Target, polyketide cyclase from Actinomyces (possibly a single domain of it): MWSTECERTADLPVEVLWETWIKVLSGEIELPQGDRYEPREPVGPGASITMTPAGQDSVEITVTRWEPPHVQADRVSYGGVELTFTHSFMPTQTQGKSVVVTRLDVDGPGADDAGPAIGPRIAEDFPQAIDSLIEAARVDM

Starting nanobody (VHH), numbered sequentially along the chain: QVQLQESGGGLVQAGGSLRLSCAASGSTISKQFTTWYRQAPGKQREWVATMAIFNITEYASSVEGRFTLSRDNAKNTVYLQMNSLKPEDTAVYYCNLKDGDVDYWGQGTQVTVSS

This is the structural model for those sequences.
Amino acid sequence: MWSTECERTADLPVEVLWETWIKVLSGEIELPQGDRYEPREPVGPGASITMTPAGQDSVEITVTRWEPPHVQADRVSYGGVELTFTHSFMPTQTQGKSVVVTRLDVDGPGADDAGPAIGPRIAEDFPQAIDSLIEAARVDM
Amino acid sequence: QVQLQESGGGLVQAGGSLRLSCAASGSTISKQFTTWYRQAPGKQREWVATMAIFNITEYASSVEGRFTLSRDNAKNTVYLQMNSLKPEDTAVYYCNLKDGDVDYWGQGTQVTVSS
């Protein structure tokens, strides 16, 4: 088992962040230098989505958690391990201010080797990805 | 019955280039960790380079900047482009596919770099 996460605080309500994220997942908007999402069906629990990182091969992801407006998770199988990406949007004590978390979990046979080998490289993009989402959400208001 | 077949080895002068291929059958190479190892006579097998999801690549320090991994999904093949070859790169090069705790190996391809 291996995991990592990145956290940001945003001066935006959870609902605004969630709606913007769903627009990204549905392919309605594409963040600068962000992943491209092409759903094969309406986004929601169990939906299959083709995700294409900038300049890279596509992967197929499956939505595993769908708890609007707070949590969305998706999963991809690779090399005998499961990679789960969890996006969380939670309120703070301060009205209009939210916590945004992106988490990666690596599970399955060989995850103790695979997690350290690929997880840090994948997570390098988390801070910029969250910041881009927050900026897009500001514009989308 | 995953099978790997390396090719592209041969004799080359120092400073030259070769491109090794690892063609897979029985598995989809883009969904697996693909690693190149090499073994010189009388030495232990050493890690050279690994390709993973999202085009993540890692290289041994002895080859970084000279060797480049790439993949052709339509041919189910991973390539190792080897530039600026040195005599110390002389070895049998092996392709490895890792799926969880399971490793699959090819038969190897000989690379010989003459002075």

All structures and binding outcomes here were computed in silico rather than measured.

## Variant 1

Under p.Ile56Asp, the predicted interface with the target became far weaker, so the starting nanobody remained the template. Its CDR2 residue Ile56 had rested against Arg121 and Ile122 on a target helix. Aspartate formed a salt bridge with Arg121 but lost Ile122. Nearby, binder Phe54 lost target Phe85, while binder Ala52 gained a backbone hydrogen bond to target Tyr78. The new polar bonds apparently could not pay for putting a charge on a hydrophobic patch.

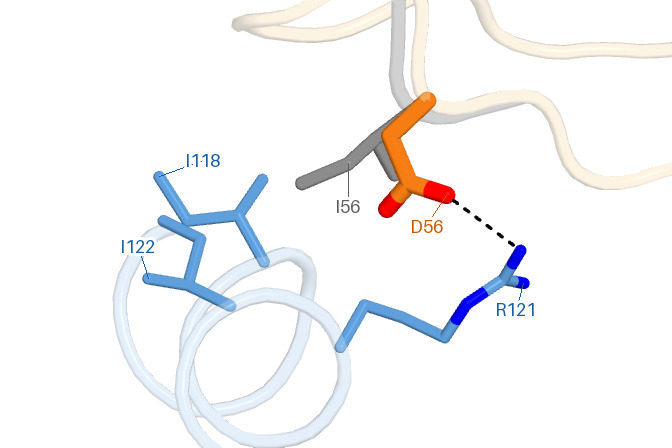
Binder p.Ile56Asp beside target Ile118, Arg121 and Ile122, with the old side chain gray, the new one orange and target residues blue. Only one of the repeated predictions is pictured each time, with dashes for its possible hydrogen bonds; the discussion ignores those that don't recur across predictions.

## Variant 2

The p.Asp99Phe variant was predicted to bind the target better than the template, and took its place. In CDR3, Asp99 had hydrogen-bonded to the backbone of target Gly80, whereas phenylalanine lay against both Gly79 and Gly80. Glycines leave a loop's backbone exposed, and covering that surface with a flat ring was probably worth more than the lost bond.

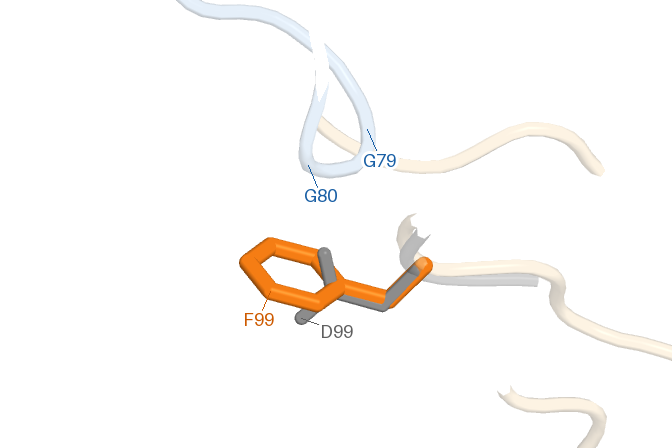
Binder p.Asp99Phe beside target Gly79 and Gly80.

## Variant 3

Introducing p.Ile56Phe with p.Lys98Tyr gave a steep decline in predicted binding. In the template, Ile56 fitted against target Ile118, Arg121 and Ile122, while CDR3 Lys98 only grazed target Gly79. The variant could not be placed reliably, so its contacts were unknown. A ring may have been too bulky against the helix, but neither replacement was tested alone.

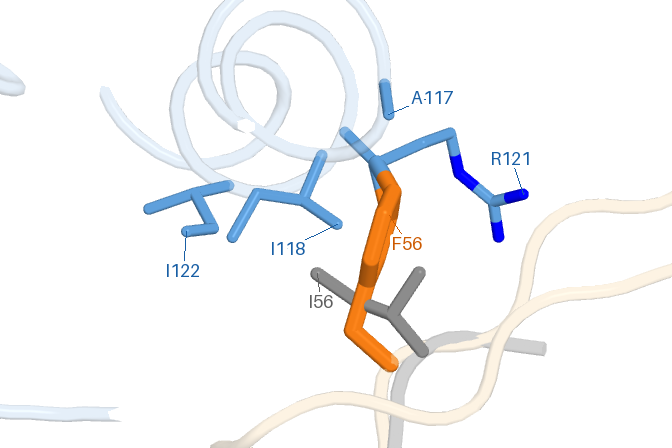
Binder p.Ile56Phe beside target Ala117, Ile118, Arg121 and Ile122.

## Variant 4

Combining p.Lys31Met and p.Phe99His was a large loss for modelled binding, and no dependable pose emerged. CDR1 Lys31 had bonded to target Gly79 backbone to backbone, which methionine could in principle also do. That made the smaller, more polar histidine a plausible suspect, since it replaced the ring covering target Gly79 and Gly80, though the two effects could not be separated.

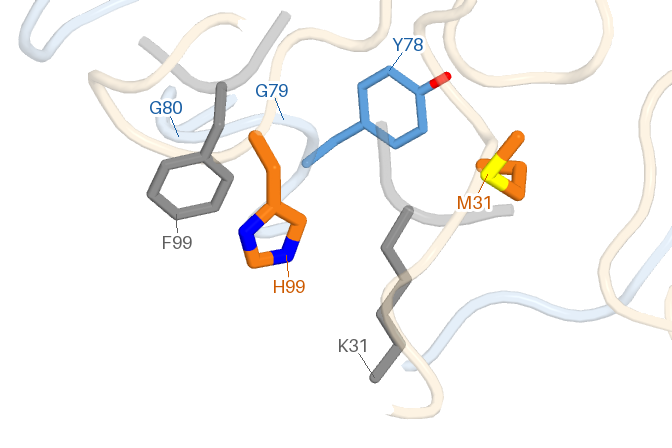
Binder p.Phe99His and p.Lys31Met, laid onto the template's pose, beside target Tyr78, Gly79 and Gly80.

## Variant 5

Our model suggested that p.Ser30Met, p.Ala52Val, p.Ile56Leu and p.Asp101His together severely hindered recognition of the target. Binder Ser30 and Ala52 had brushed target Tyr78, with Ala52 also near Ile118. Binder Ile56 had leaned on the target helix, and CDR3 Asp101 had hydrogen-bonded to the backbone of target Gly110. Crowding, a changed fit at the helix or loss of that bond could each have mattered, but the pose was too uncertain to tell.

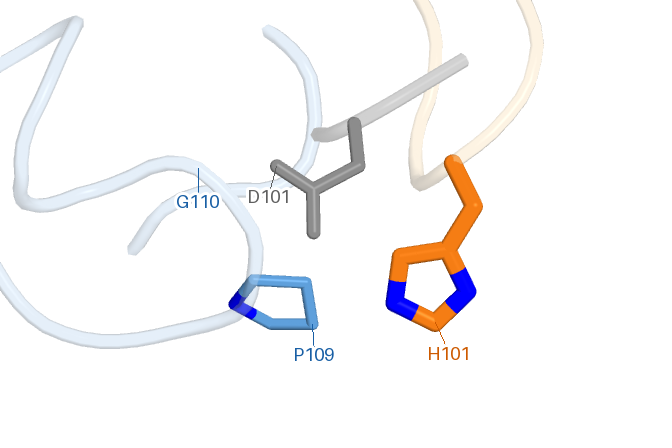
Binder p.Asp101His, laid onto the template's pose, beside target Pro109 and Gly110.

## Variant 6

Evaluating p.Ala52Phe with p.Gly100Ile against the target placed the pair far below the template in predicted binding. Both put bulk where there had been almost none: Ala52 sat at the edge of target Tyr78 and Ile118, and CDR3 Gly100 made a backbone-to-backbone hydrogen bond with target Gly79. Either site may have lacked room, although no trustworthy complex was available to show a clash.

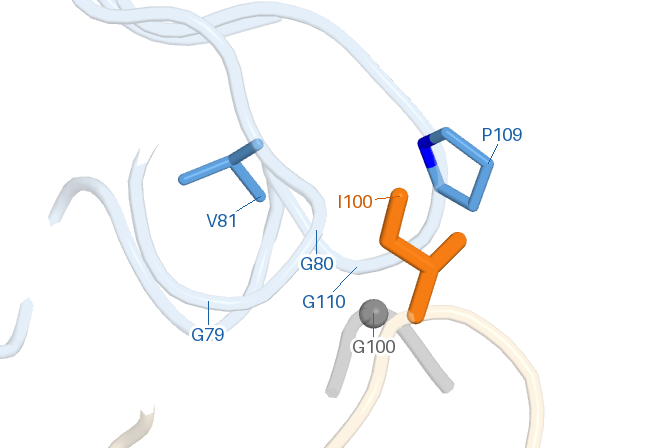
Binder p.Gly100Ile, laid onto the template's pose, near target Gly79, Gly80, Val81, Pro109 and Gly110.

## Variant 7

Under p.Ile53Lys and p.Asn55Met, both in CDR2, the computed interface became much weaker and lost any well-defined arrangement. Ile53 had nestled among Val59, Tyr78 and Leu83 on the target's strands, with a backbone hydrogen bond to Tyr78, and Asn55 had touched target Gln56. Burying lysine's charge among hydrophobic residues seemed the likelier problem, but the methionine could not be cleared.

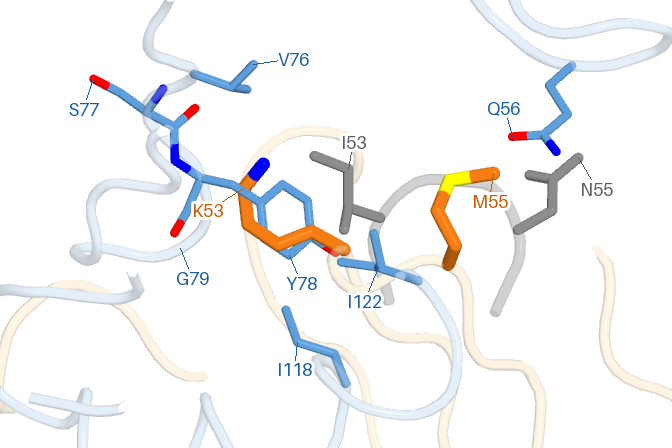
Binder p.Ile53Lys and p.Asn55Met, laid onto the template's pose, near target Gln56, Val76, Tyr78 and Ile118.

## Variant 8

The variant carrying p.Ile53Trp and p.Phe99Leu was predicted to be a far worse binder than the template, with no convincing placement on the target. Tryptophan kept position 53 hydrophobic but may have overfilled the space by target Val59, Tyr78 and Leu83. Leucine also removed the flat ring from target Gly79 and Gly80. Shape may therefore have mattered as well as hydrophobicity, at either site.

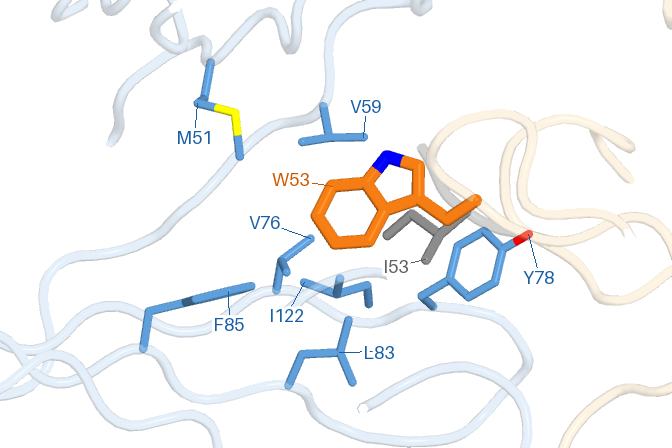
Binder p.Ile53Trp among target Met51, Val59, Val76, Tyr78, Leu83, Phe85 and Ile122.

## Variant 9

Introducing p.Gln32Tyr and p.Glu58Leu brought an improvement in predicted binding, and this variant became the template, with Phe99 retained. In CDR1, Tyr32 kept the backbone hydrogen bond that glutamine had made to target Tyr78. In CDR2, Leu58 gave up glutamate's salt bridge with target Arg121 and instead lay against Ala117 and Arg121. Binder Ala52 also settled against target Tyr78. Arginine's long aliphatic stem can suit a nonpolar partner, which might explain the gain, but credit belonged to the pair.

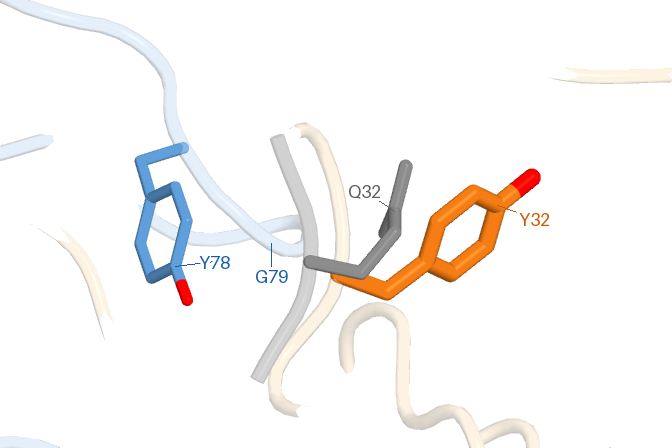
Binder p.Gln32Tyr beside target Tyr78 and Gly79.

## Variant 10

Together, p.Thr28Pro, p.Ile29Leu, p.Lys31Glu and p.Phe99Asp were a loss for predicted binding. CDR1 positions 28 and 29 made no lasting target contact before or after, and Glu31 kept the backbone bond to target Gly79. Asp99 regained its bond to target Gly80 at the cost of the ring's coverage. Binder Leu58 also lost target Arg121, and binder Asp101 lost target Pro109 and Gly110. Undoing the replacement from variant 2 was the most plausible cause.

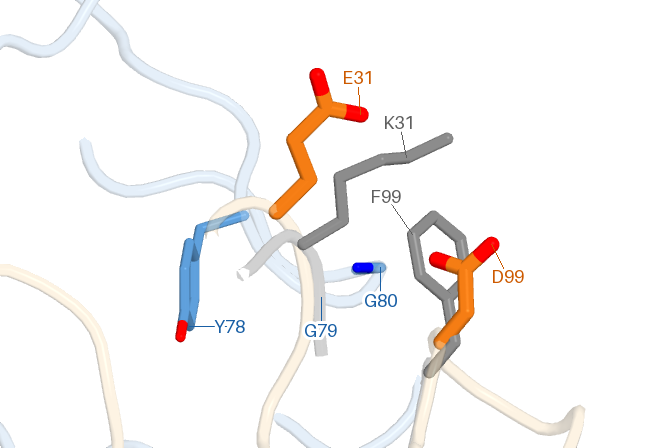
Binder p.Phe99Asp and p.Lys31Glu near target Tyr78, Gly79 and Gly80.

## Variant 11

Our model suggested that p.Lys31Glu alone did not appreciably affect recognition of the target, and the template was kept. Lysine and glutamate made the same backbone-to-backbone bond with target Gly79. The charge reversal was presumably tolerated because this contact did not use the side chain.

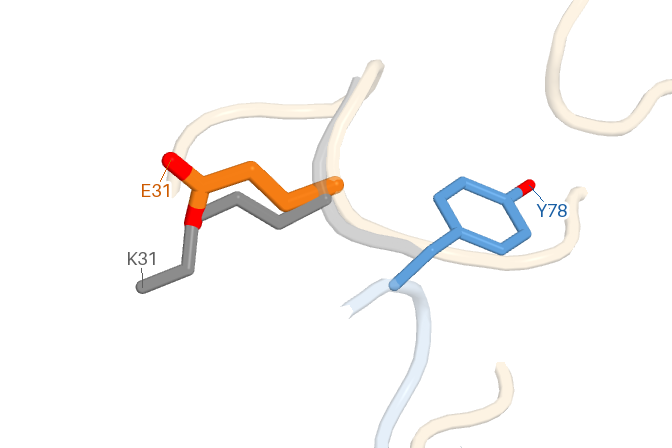
Binder p.Lys31Glu beside target Tyr78.

## Variant 12

Evaluating p.Lys31Glu, p.Thr34Val, p.Phe99Asp and p.Asp101Glu together placed them below the template in predicted binding. Glu31 kept its backbone bond, and CDR1 position 34 stayed off the target. Asp99 again exchanged coverage of the target's glycines for a hydrogen bond to Gly80. The longer Glu101 lost the bond to target Gly110 and only skimmed Pro109. Binder Ala52 and Leu58 also lost target Tyr78 and Arg121, respectively. Suspicion again fell on Asp99, possibly compounded by Glu101.

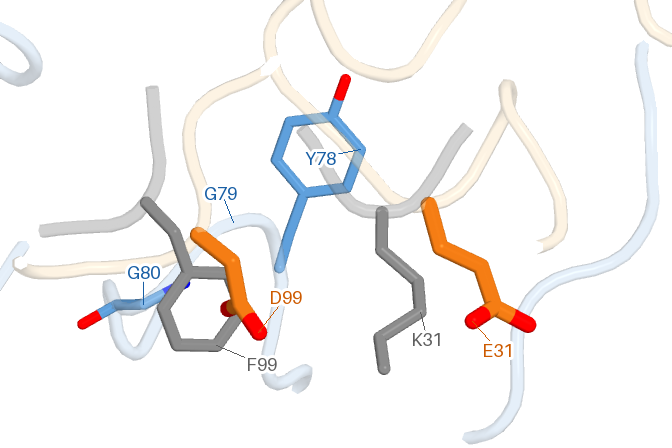
Binder p.Lys31Glu and p.Phe99Asp near target Tyr78, Gly79 and Gly80.

## Variant 13

Under p.Ser30Val, p.Tyr32Ile, p.Phe54Gln and p.Gly100Tyr, the modelled interface became far weaker, and the binder's position was unresolved. CDR2 Phe54 had occupied a hydrophobic pocket formed by target Met51, Pro53, Val59, Phe85 and Ile122, a poor setting for polar glutamine. However, Ser30 had bordered target Tyr78, and Tyr32 and Gly100 had made backbone bonds to target Tyr78 and Gly79, so any of the replacements could have contributed.

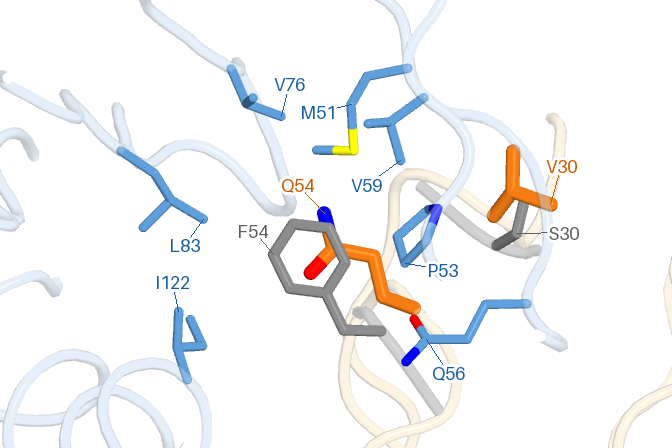
Binder p.Phe54Gln and p.Ser30Val, laid onto the template's pose, with target residues including Met51, Pro53, Val59 and Ile122.

## Variant 14

The p.Ser30Arg and p.Phe54Ile variant was expected to bind the target much worse than the template, and it too lacked a credible pose. Isoleucine was hydrophobic but probably could not span the pocket from target Met51 to Ile122 as the ring had. Arginine added bulk and charge beside target Tyr78. Because both variants that changed Phe54 also changed Ser30, the ring's importance was inferred mainly from its contacts.

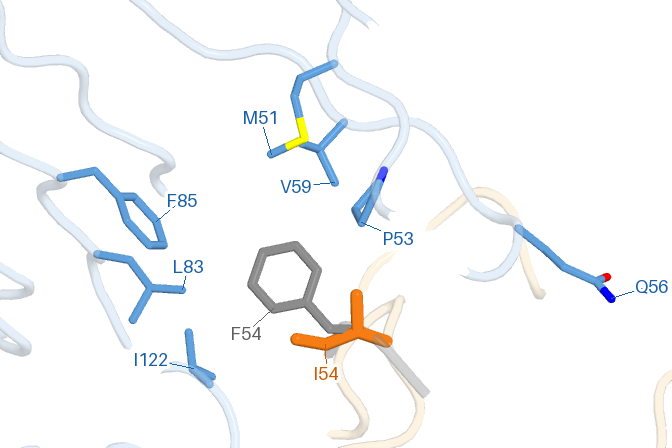
Binder p.Phe54Ile among target Met51, Pro53, Gln56, Val59, Leu83, Phe85 and Ile122.

## Variant 15

Introducing p.Thr28Pro alone gave essentially no shift in predicted binding, so the template stayed. Neither threonine nor proline made a persistent contact with the target, and CDR1 apparently accommodated proline's restricted backbone.

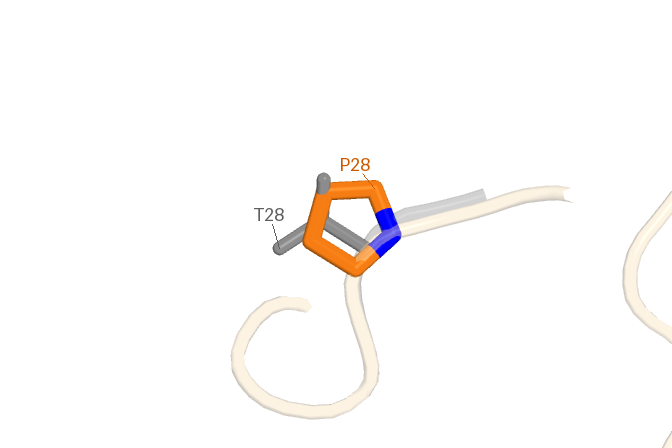
Binder p.Thr28Pro, with no target residue close enough to be drawn.

## Variant 16

Pairing p.Phe99Gly with p.Gly100Ala was a heavy loss for computed binding. Without a side chain, position 99 hardly reached target Gly79 and Gly80. Ala100 touched Gly80 but lacked glycine's backbone bond to Gly79. Binder Asp101 lost target Pro109 and Gly110, and binder Leu58 lost target Arg121. Removing the ring while adding a neighbouring methyl probably unseated CDR3, though each replacement's share was unknown.

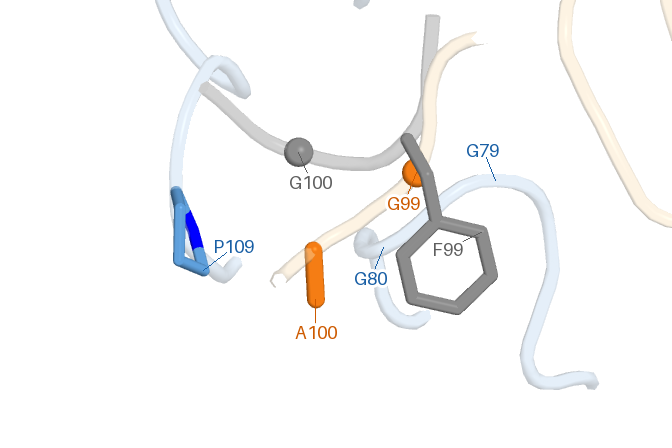
Binder p.Gly100Ala and p.Phe99Gly near target Gly79, Gly80 and Pro109.

## Variant 17

Our model suggested that p.Thr28Pro, p.Lys31Glu, p.Thr34Val and p.Asp103His together enhanced recognition of the target, and all were carried forward. Glu31 kept its backbone bond to target Gly79, while positions 28, 34 and CDR3 position 103 had no stable target contact before or after. The new interactions arose elsewhere: binder Phe33 made a backbone hydrogen bond to target Tyr78, and binder Lys98 formed a salt bridge with target Asp113.

The replaced residues' own contacts did not explain the gain. Since Pro28 and Glu31 had each been neutral alone, Val34 or His103 may have acted indirectly, perhaps by adjusting the loops or freeing Lys98 from a nearby negative charge. Neither was tested alone.

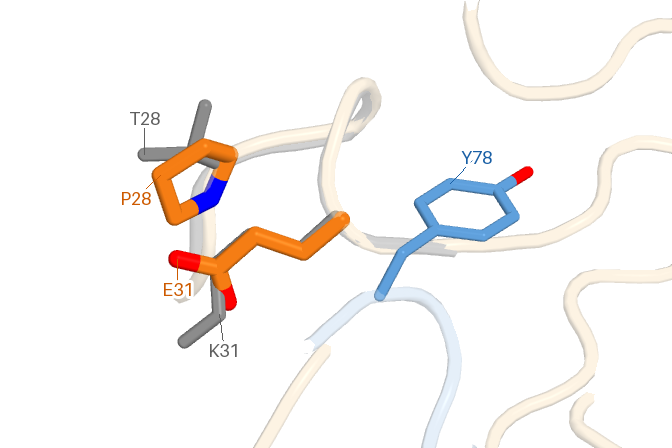
Binder p.Lys31Glu and p.Thr28Pro, with target Tyr78.

## What the predictions favored

Variant 17 was the best design overall, with a confidently modelled interface and far better predicted binding than the starting nanobody. It carried p.Thr28Pro, p.Lys31Glu, p.Gln32Tyr, p.Thr34Val, p.Glu58Leu, p.Phe99 in place of Asp99, and p.Asp103His.

Final sequence: QVQLQESGGGLVQAGGSLRLSCAASGSPISEYFVTWYRQAPGKQREWVATMAIFNITLYASSVEGRFTLSRDNAKNTVYLQMNSLKPEDTAVYYCNLKFGDVHYWGQGTQVTVSS

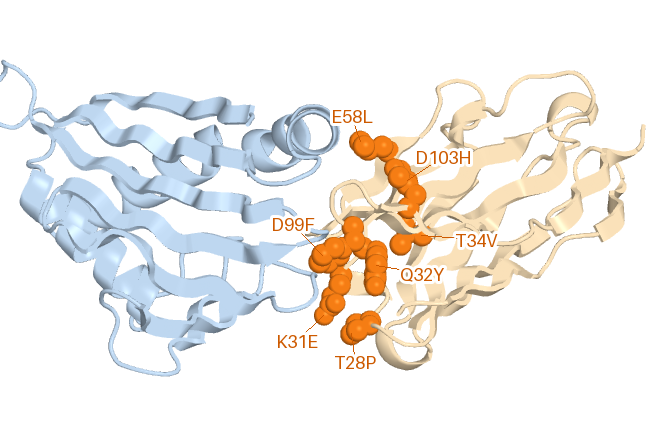
The final complex, with the target pale blue, the binder pale orange and side chains that differ from the start shown as orange spheres.

The predictions favored a closely fitted hydrophobic CDR2: Ile53 against the target's strands, aromatic Phe54 in the adjoining pocket, and Ile56 against the helix. Leu58, which arrived together with Tyr32, extended that surface to target Ala117 and Arg121.

The target's Tyr78–Gly80 stretch was best met by backbone hydrogen bonds from binder positions 31 to 33, 53 and 100, with the rings of Phe33 and Phe99 lying against it. Phe99 was the only replacement shown to improve predicted binding on its own. Polar contacts completed the interface, with binder Lys98 meeting target Asp113, binder Asp101 meeting target Gly110, and framework Arg71 and Asn73, never varied, meeting target Asp57.

Binder positions 28 and 31 tolerated the replacements tested there alone. The clearest thing to avoid was aspartate at 56, even with its salt bridge. On the weaker evidence of combined replacements, the predictions also disfavored charge or extra bulk at 53, losing the phenylalanine at 54 or 99, large side chains at 30 or 52, and any side chain at 100.